User: Which surface of the target, the archaeal RNA polymerase subunit Rpo4, does this minibinder cover?
Target: MEIIKQIPINIPEMKGNIDAMKKRDKELNFRAKKVEEYLNNVTKTKTYKELKKELESAGITRLKEKHITLIINILPTDIDSLRTILSGENLTLKQEDLDKIMKIVKKHA
Starting binder: NNSAYVSEEEFREGMARLKRLFDENGVSPELQMKIFELLEEDYKYAPARFREVLGDLINILTQ

Predicted complex (target, then binder):
Amino acid sequence: MEIIKQIPINIPEMKGNIDAMKKRDKELNFRAKKVEEYLNNVTKTKTYKELKKELESAGITRLKEKHITLIINILPTDIDSLRTILSGENLTLKQEDLDKIMKIVKKHA
Amino acid sequence: NNSAYVSEEEFREGMARLKRLFDENGVSPELQMKIFELLEEDYKYAPARFREVLGDLINILTQ
Repeated sequence: MEIIKQIPINIPEMKGNIDAMKKRDKELNFRAKKVEEYLNNVTKTKTYKELKKELESAGITRLKEKHITLIINILPTDIDSLRTILSGENLTLKQEDLDKIMKIVKKHA
Repeated sequence: NNSAYVSEEEFREGMARLKRLFDENGVSPELQMKIFELLEEDYKYAPARFREVLGDLINILTQ
């Protein structure tokens, strides 16, 4: 019962237990920090605002926010990958629109 | 590893293993949620990246 674990934390005799937990948390915090750094490198979130704005401004009416988000998260670099992403969302665009998207994505990759 | 897809079983087993490692290493629930969302998208659309990201995270958490 998870509530029981939280209630004992408020007992004053837990000071020694809290200190031991702080030591373990500091050691584990390094790995958690490396996980966070890894995520930041993988997503490269800082450049995505401009890509999103350009995709929204491309004039592709059937391309919705959800499709733009997927394109940004995956950053397909070829037409086949882009088709796969969009067909997974039941969207088939004409070649002209696919070429527009690829030009925009390649500019920001 | 260049296969076209990740099976549902491989996905669920990988996510369960990663969840246990996250909890054991004190990764915050907020960070866990962001990573699970990324991995779910990779499972659907980029299976090679799913395997790479999952493997890299497991390596970080088991060194």

Advisor: It covers a mostly helical surface. On one side, binder L31, I35, L57, I60 and L61 gather around target V35, Y38 and L39, with hydrogen bonds to target R31 and Y38. On the other, binder Y45 reaches from a loop to target L70, I74, I85, G88 and E89. Every structure and change in binding here comes from prediction, not measurement.

User: What do L38F, E52K and L57D do together?

Advisor: This variant is predicted to bind worse than the start. Binder L38 and E52 only graze the target, whereas L57 rests against target V35 and Y38. An aspartate there could bury a charge, but the variant has no reliable pose and the mutations cannot be separated.

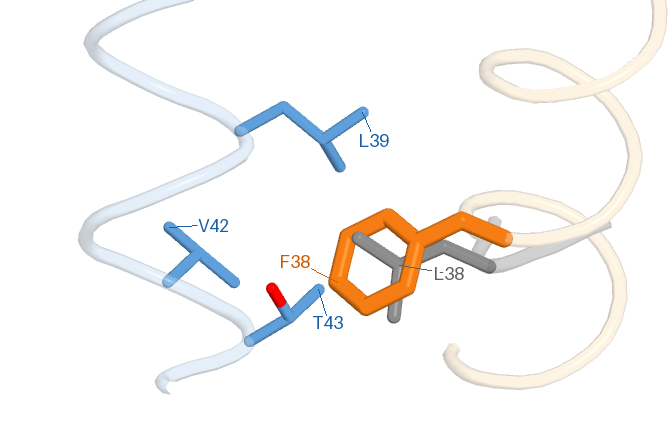
L38F overlaid on the earlier pose near target L39, V42 and T43, with the old side chain gray, the new one orange and target residues blue. Dashes in these pictures mark polar contacts in a single prediction; the text follows the consensus of the predictions, so the two can differ.

User: And L57K alone?

Advisor: It is computed to be unfavorable. No dependable pose emerges, but a charged lysine is probably a poor substitute for leucine against the nonpolar surfaces of target V35 and Y38.

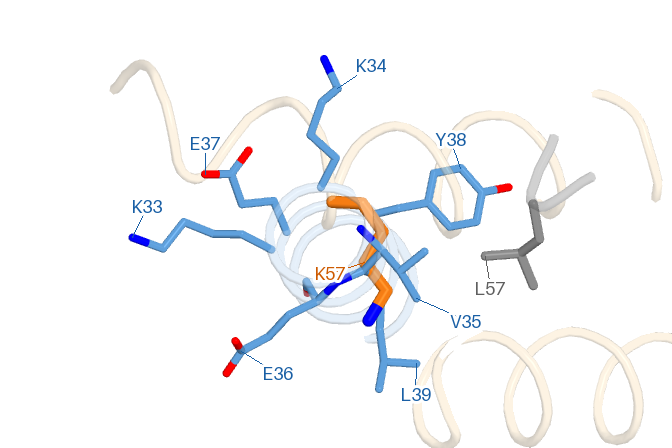
L57K overlaid on the earlier pose, beside target K33 through L39.

User: How about E52F with I60L?

Advisor: The pair is predicted to destabilize the complex. Binder E52 skims target Y38, and I60 lies against target K34 and Y38. Either the added ring or the altered branching might fit badly; with the pose uncertain, the cause stays open.

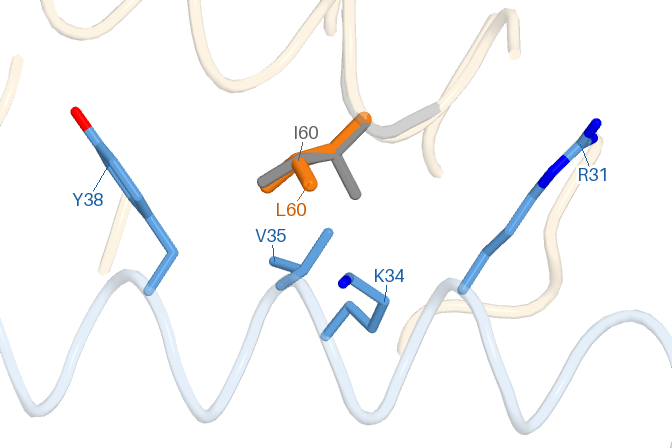
I60L overlaid on the earlier pose, near target R31, K34, V35 and Y38.

User: What about L57W?

Advisor: It is predicted to bind worse, again without a trustworthy pose. Tryptophan is hydrophobic but much larger than leucine, so the space by target V35 and Y38 seems to select for size as well as chemistry. The start remains the running best.

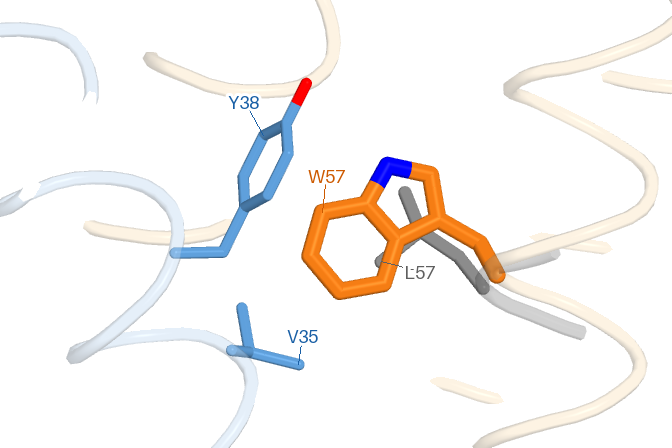
L57W with target V35 and Y38.

User: What happens with E24Q and Y45L?

Advisor: Together they are computed to be favorable, giving a new running best. Binder residue 24, in the first helix, still just brushes target L28. L45 gives up the tyrosine's packing and its hydrogen bond to target E89, but the pose shifts and binder E41 gains a salt bridge with target K46. That rearrangement may explain the gain, though neither mutation is tested alone.

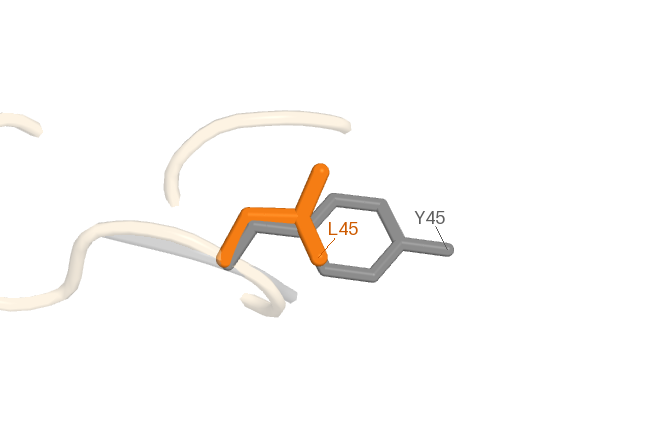
Y45L, with the old binder overlaid on the new pose and no target residue close enough to draw.

User: And adding D42Y, L45Y and E52M?

Advisor: These are predicted to stabilize the complex and are carried forward. In the binder's second helix, D42 only grazes target K46, whereas Y42 meets target V42 and I74. The restored Y45 covers target L70, I74, I85 and G88, while M52 stays marginal. Binder E41 trades its salt bridge for contact with target L70 and a hydrogen bond to target N73. Binder L38 also reaches that asparagine, though binder K34 loses its packing with target L39. Broader nonpolar coverage plausibly helps, but the credit belongs to the set.

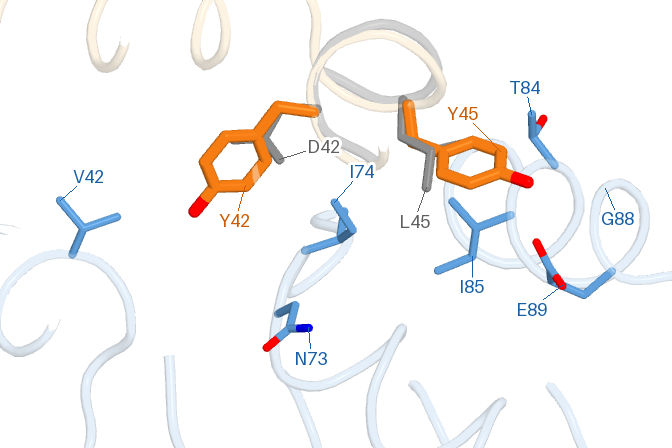
L45Y and D42Y near target V42, I74, I85 and G88, with the old binder overlaid on the new pose.

User: What do D56W and T62F do?

Advisor: The variant is predicted to bind far worse. In the third helix, binder D56 hydrogen-bonds to target Y38, while T62 hardly reaches target R31. Losing that bond or adding bulky rings could be responsible, but there is no reliable pose to tell.

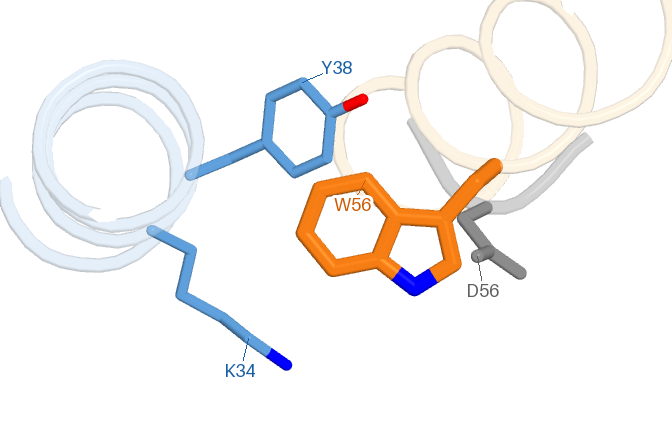
D56W beside target K34 and Y38.

User: And E41Q?

Advisor: This mutation is computed to be favorable and joins the running best. Glutamine keeps the contact with target L70 and the hydrogen bond to target N73, and binder L38 gains contact with target T43. A neutral group is probably easier to bury here than a carboxylate.

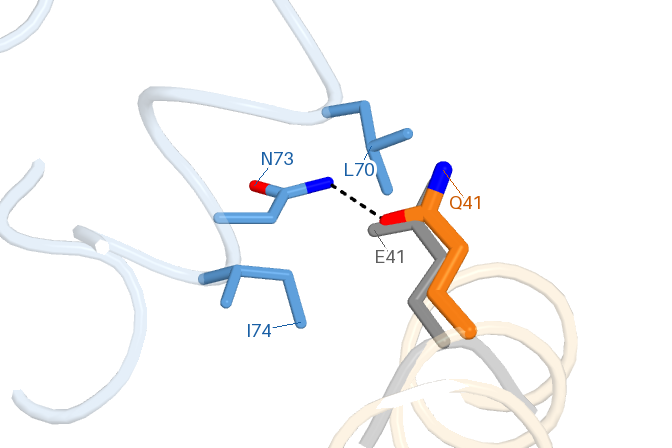
E41Q with target L70, N73 and I74.

User: How do Q41M, F50Y and R51K fare?

Advisor: They are predicted to destabilize the complex greatly. Binder M41 touches target N73 and I74 but loses the hydrogen bond, and binder L38 and Y45 slip from target N73 and G88, respectively. Binder positions 50 and 51 have no lasting target contact before or after, which makes methionine the likeliest cause, though it is not isolated.

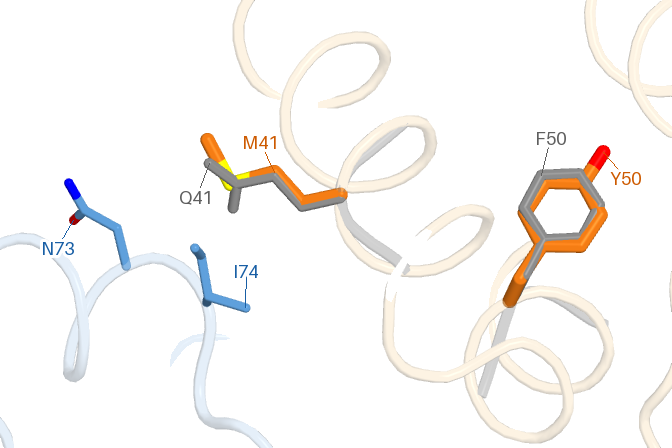
Q41M and F50Y, with target N73 and I74 drawn and the old binder overlaid on the new pose.

User: What about Y45V?

Advisor: It is computed to be strongly unfavorable. In the running best, binder Y45 spans its nonpolar patch and hydrogen-bonds to target E89 and the backbone of G88. V45 instead meets target S81, T84 and I85, with a backbone hydrogen bond to S81, and binder Q41 loses its bond to target N73. Valine seems too short to support this arrangement; the earlier leucine came with different neighbors and a shifted pose.

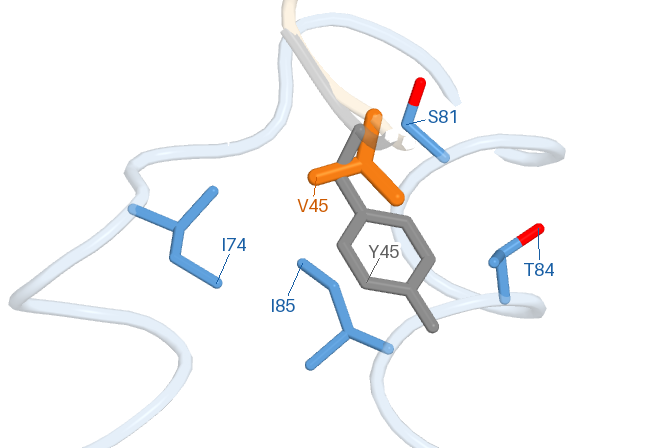
Y45V near target I74, S81, T84 and I85, with the old binder overlaid on the new pose.

User: And L31H?

Advisor: It is predicted to bind about equally well, so the running best stands. Histidine lies against target E36 as leucine does, while binder V27 and K34 pick up target V35 and L39, respectively. This spot in the second helix appears to tolerate polarity.

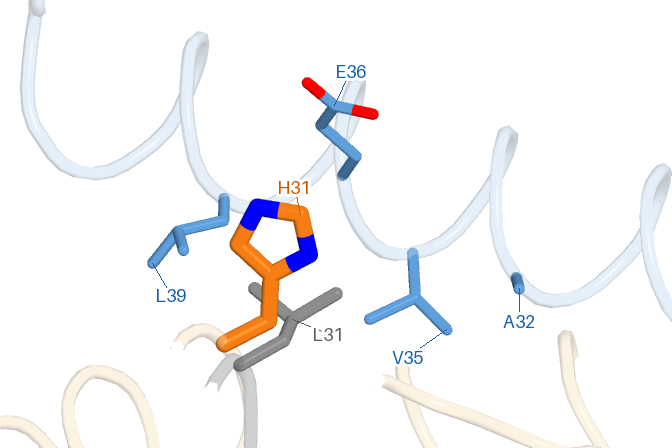
L31H among target A32, V35, E36 and L39.

User: What does L38V do?

Advisor: Binding is predicted to be far worse. Binder L38 reaches target T43 and N73, whereas valine touches target L39 and T43. The shorter side chain apparently cannot bridge across to the helix carrying N73.

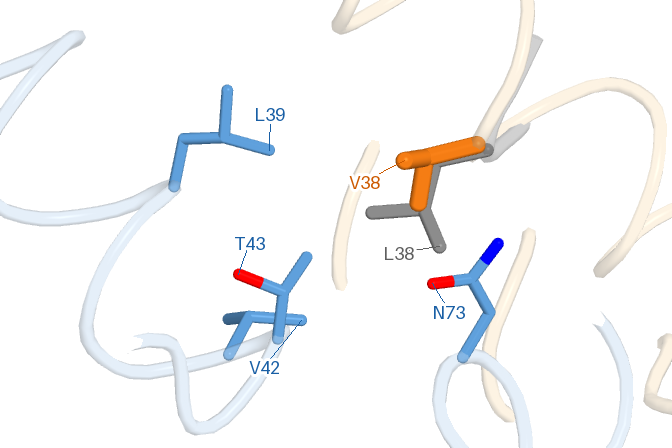
L38V with target L39, V42, T43 and N73.

User: And Y45F?

Advisor: This is predicted to destabilize the complex greatly. Phenylalanine keeps target I74 and I85 but loses L70, G88 and the hydrogen bonds to G88 and E89. Only the hydroxyl is removed, which suggests that it anchors the ring in this pose.

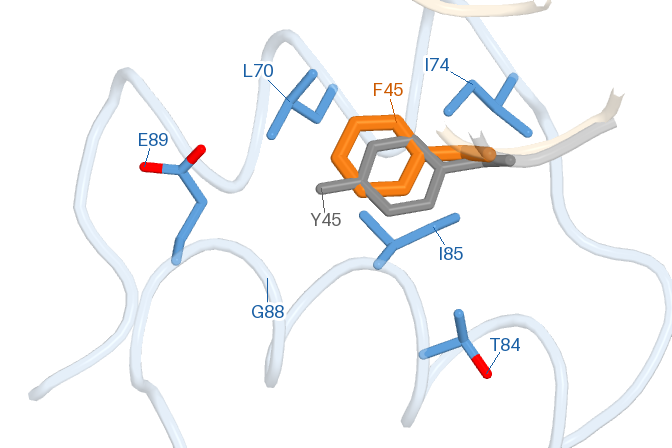
Y45F among target L70, I74, T84, I85, G88 and E89.

User: How about K34V with L61N?

Advisor: The pair is computed to be roughly neutral and is not kept. Binder residue 34 skims target L39 either way, and N61 loosens the leucine's contact with target V35. Binder F22 and V27 now touch that valine, perhaps compensating, while binder Y45 loses its packing with target G88.

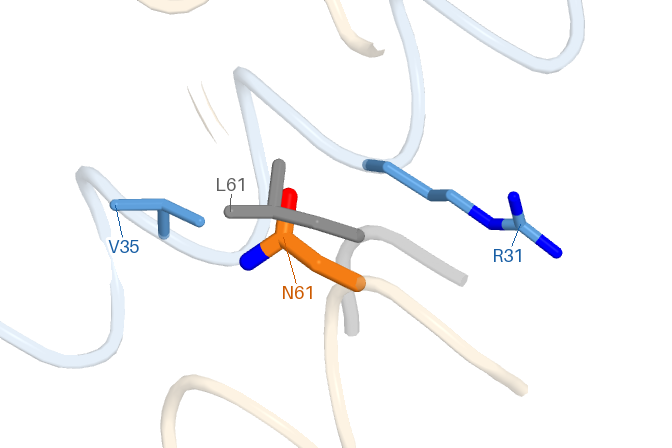
L61N near target R31 and V35.

User: What comes of R49G, V53F and D56I?

Advisor: This variant is predicted to bind far worse. Binder G49 loses the arginine's packing and hydrogen bond at the backbone of target I74. Binder F53 and I56 still touch target Y38, but the aspartate's hydrogen bond is gone, as is the one from binder N25 to target R31. The polar losses may matter, though no single mutation can be blamed.

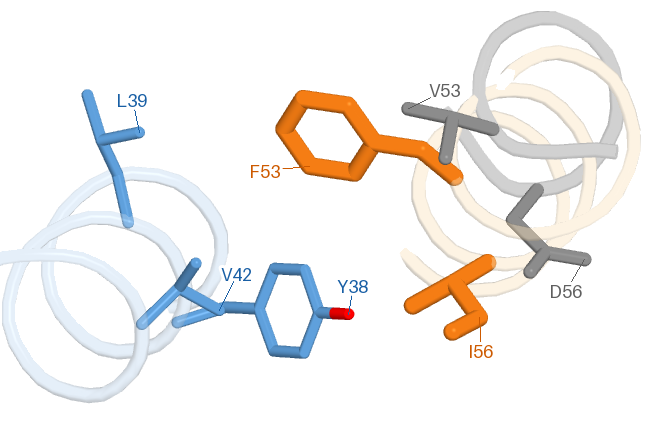
V53F and D56I beside target Y38, L39 and V42.

User: And Q41S?

Advisor: It is predicted to stabilize the complex and becomes the running best. Serine gives up target L70 but keeps the hydrogen bond to target N73. Binder E37 gains contact with target T69, and binder Y45 with target E89, although binder Y42 leaves target V42. A small, neutral hydrogen-bonding group may let its neighbors settle closer.

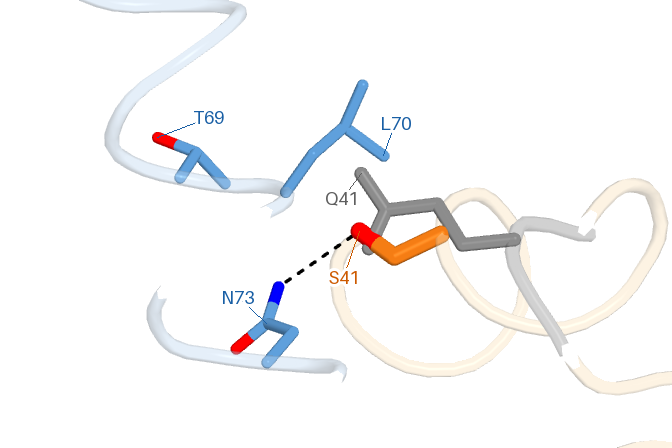
Q41S with target T69, L70 and N73.

User: What about E37D?

Advisor: It is computed to be unfavorable. Binder E37 rests against target T69, while aspartate only brushes target N73. The charge is unchanged, so lost reach is the likely reason.

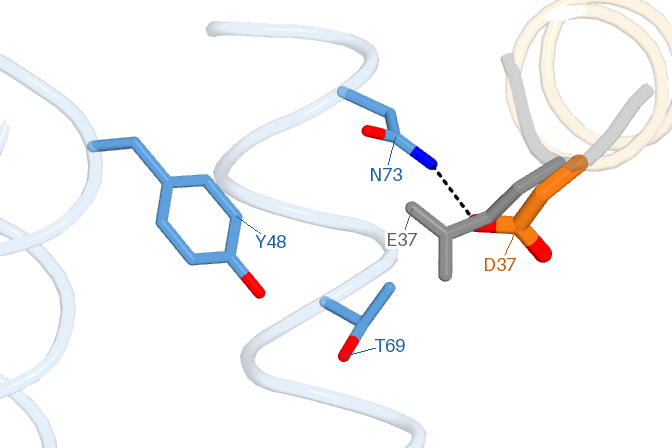
E37D near target Y48, T69 and N73.

User: And R49H?

Advisor: The variant is predicted to bind worse. Binder R49 hydrogen-bonds to the backbone of target I74, but histidine holds no lasting contact, probably because it is too short.

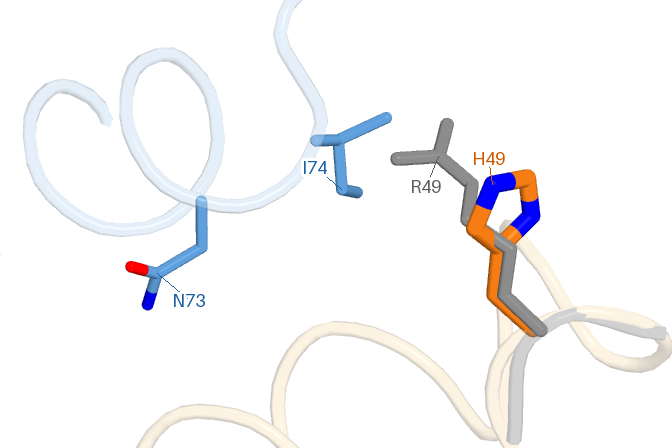
R49H near target N73 and I74.

User: Which design is best overall?

Advisor: The Q41S variant, which has a confidently modelled interface and is predicted to bind far better than the start. Its net mutations are E24Q, E41S, D42Y and E52M, with Y45 restored.
Final binder: NNSAYVSEEEFREGMARLKRLFDQNGVSPELQMKIFELLESYYKYAPARFRMVLGDLINILTQ

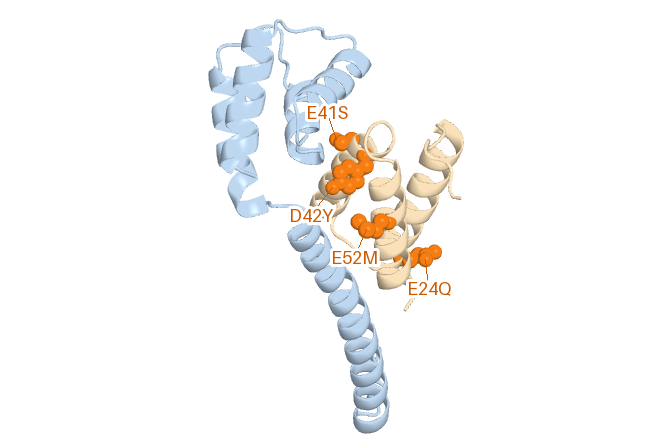
The final complex, with the target pale blue, the binder pale orange and side chains that differ from the start as orange spheres.

User: So what does this target want from a binder?

Advisor: The predictions favor nonpolar side chains of fitting size, held in place by hydrogen bonds. In the final pose, binder position 45 needs tyrosine, with its ring by target L70 and I85 and its hydroxyl by G88 and E89. Binder 57 favors leucine against target V35 and Y38, and binder 38 a leucine reaching target T43 and N73. Binder 41 favors a neutral partner for target N73, with serine the best tried. Binder E37 and R49 seem to need their length to reach target T69 and I74. Evidence for binder Y42, D56 and I60 comes only from combined mutations, while binder 31, 34 and 61 appear more forgiving.

The predictions argue against charge or extra bulk at binder 57, shorter side chains at 37, 38 and 49, and trading away the hydrogen bonds to target Y38, N73 and E89 in this pose for hydrophobic contact alone.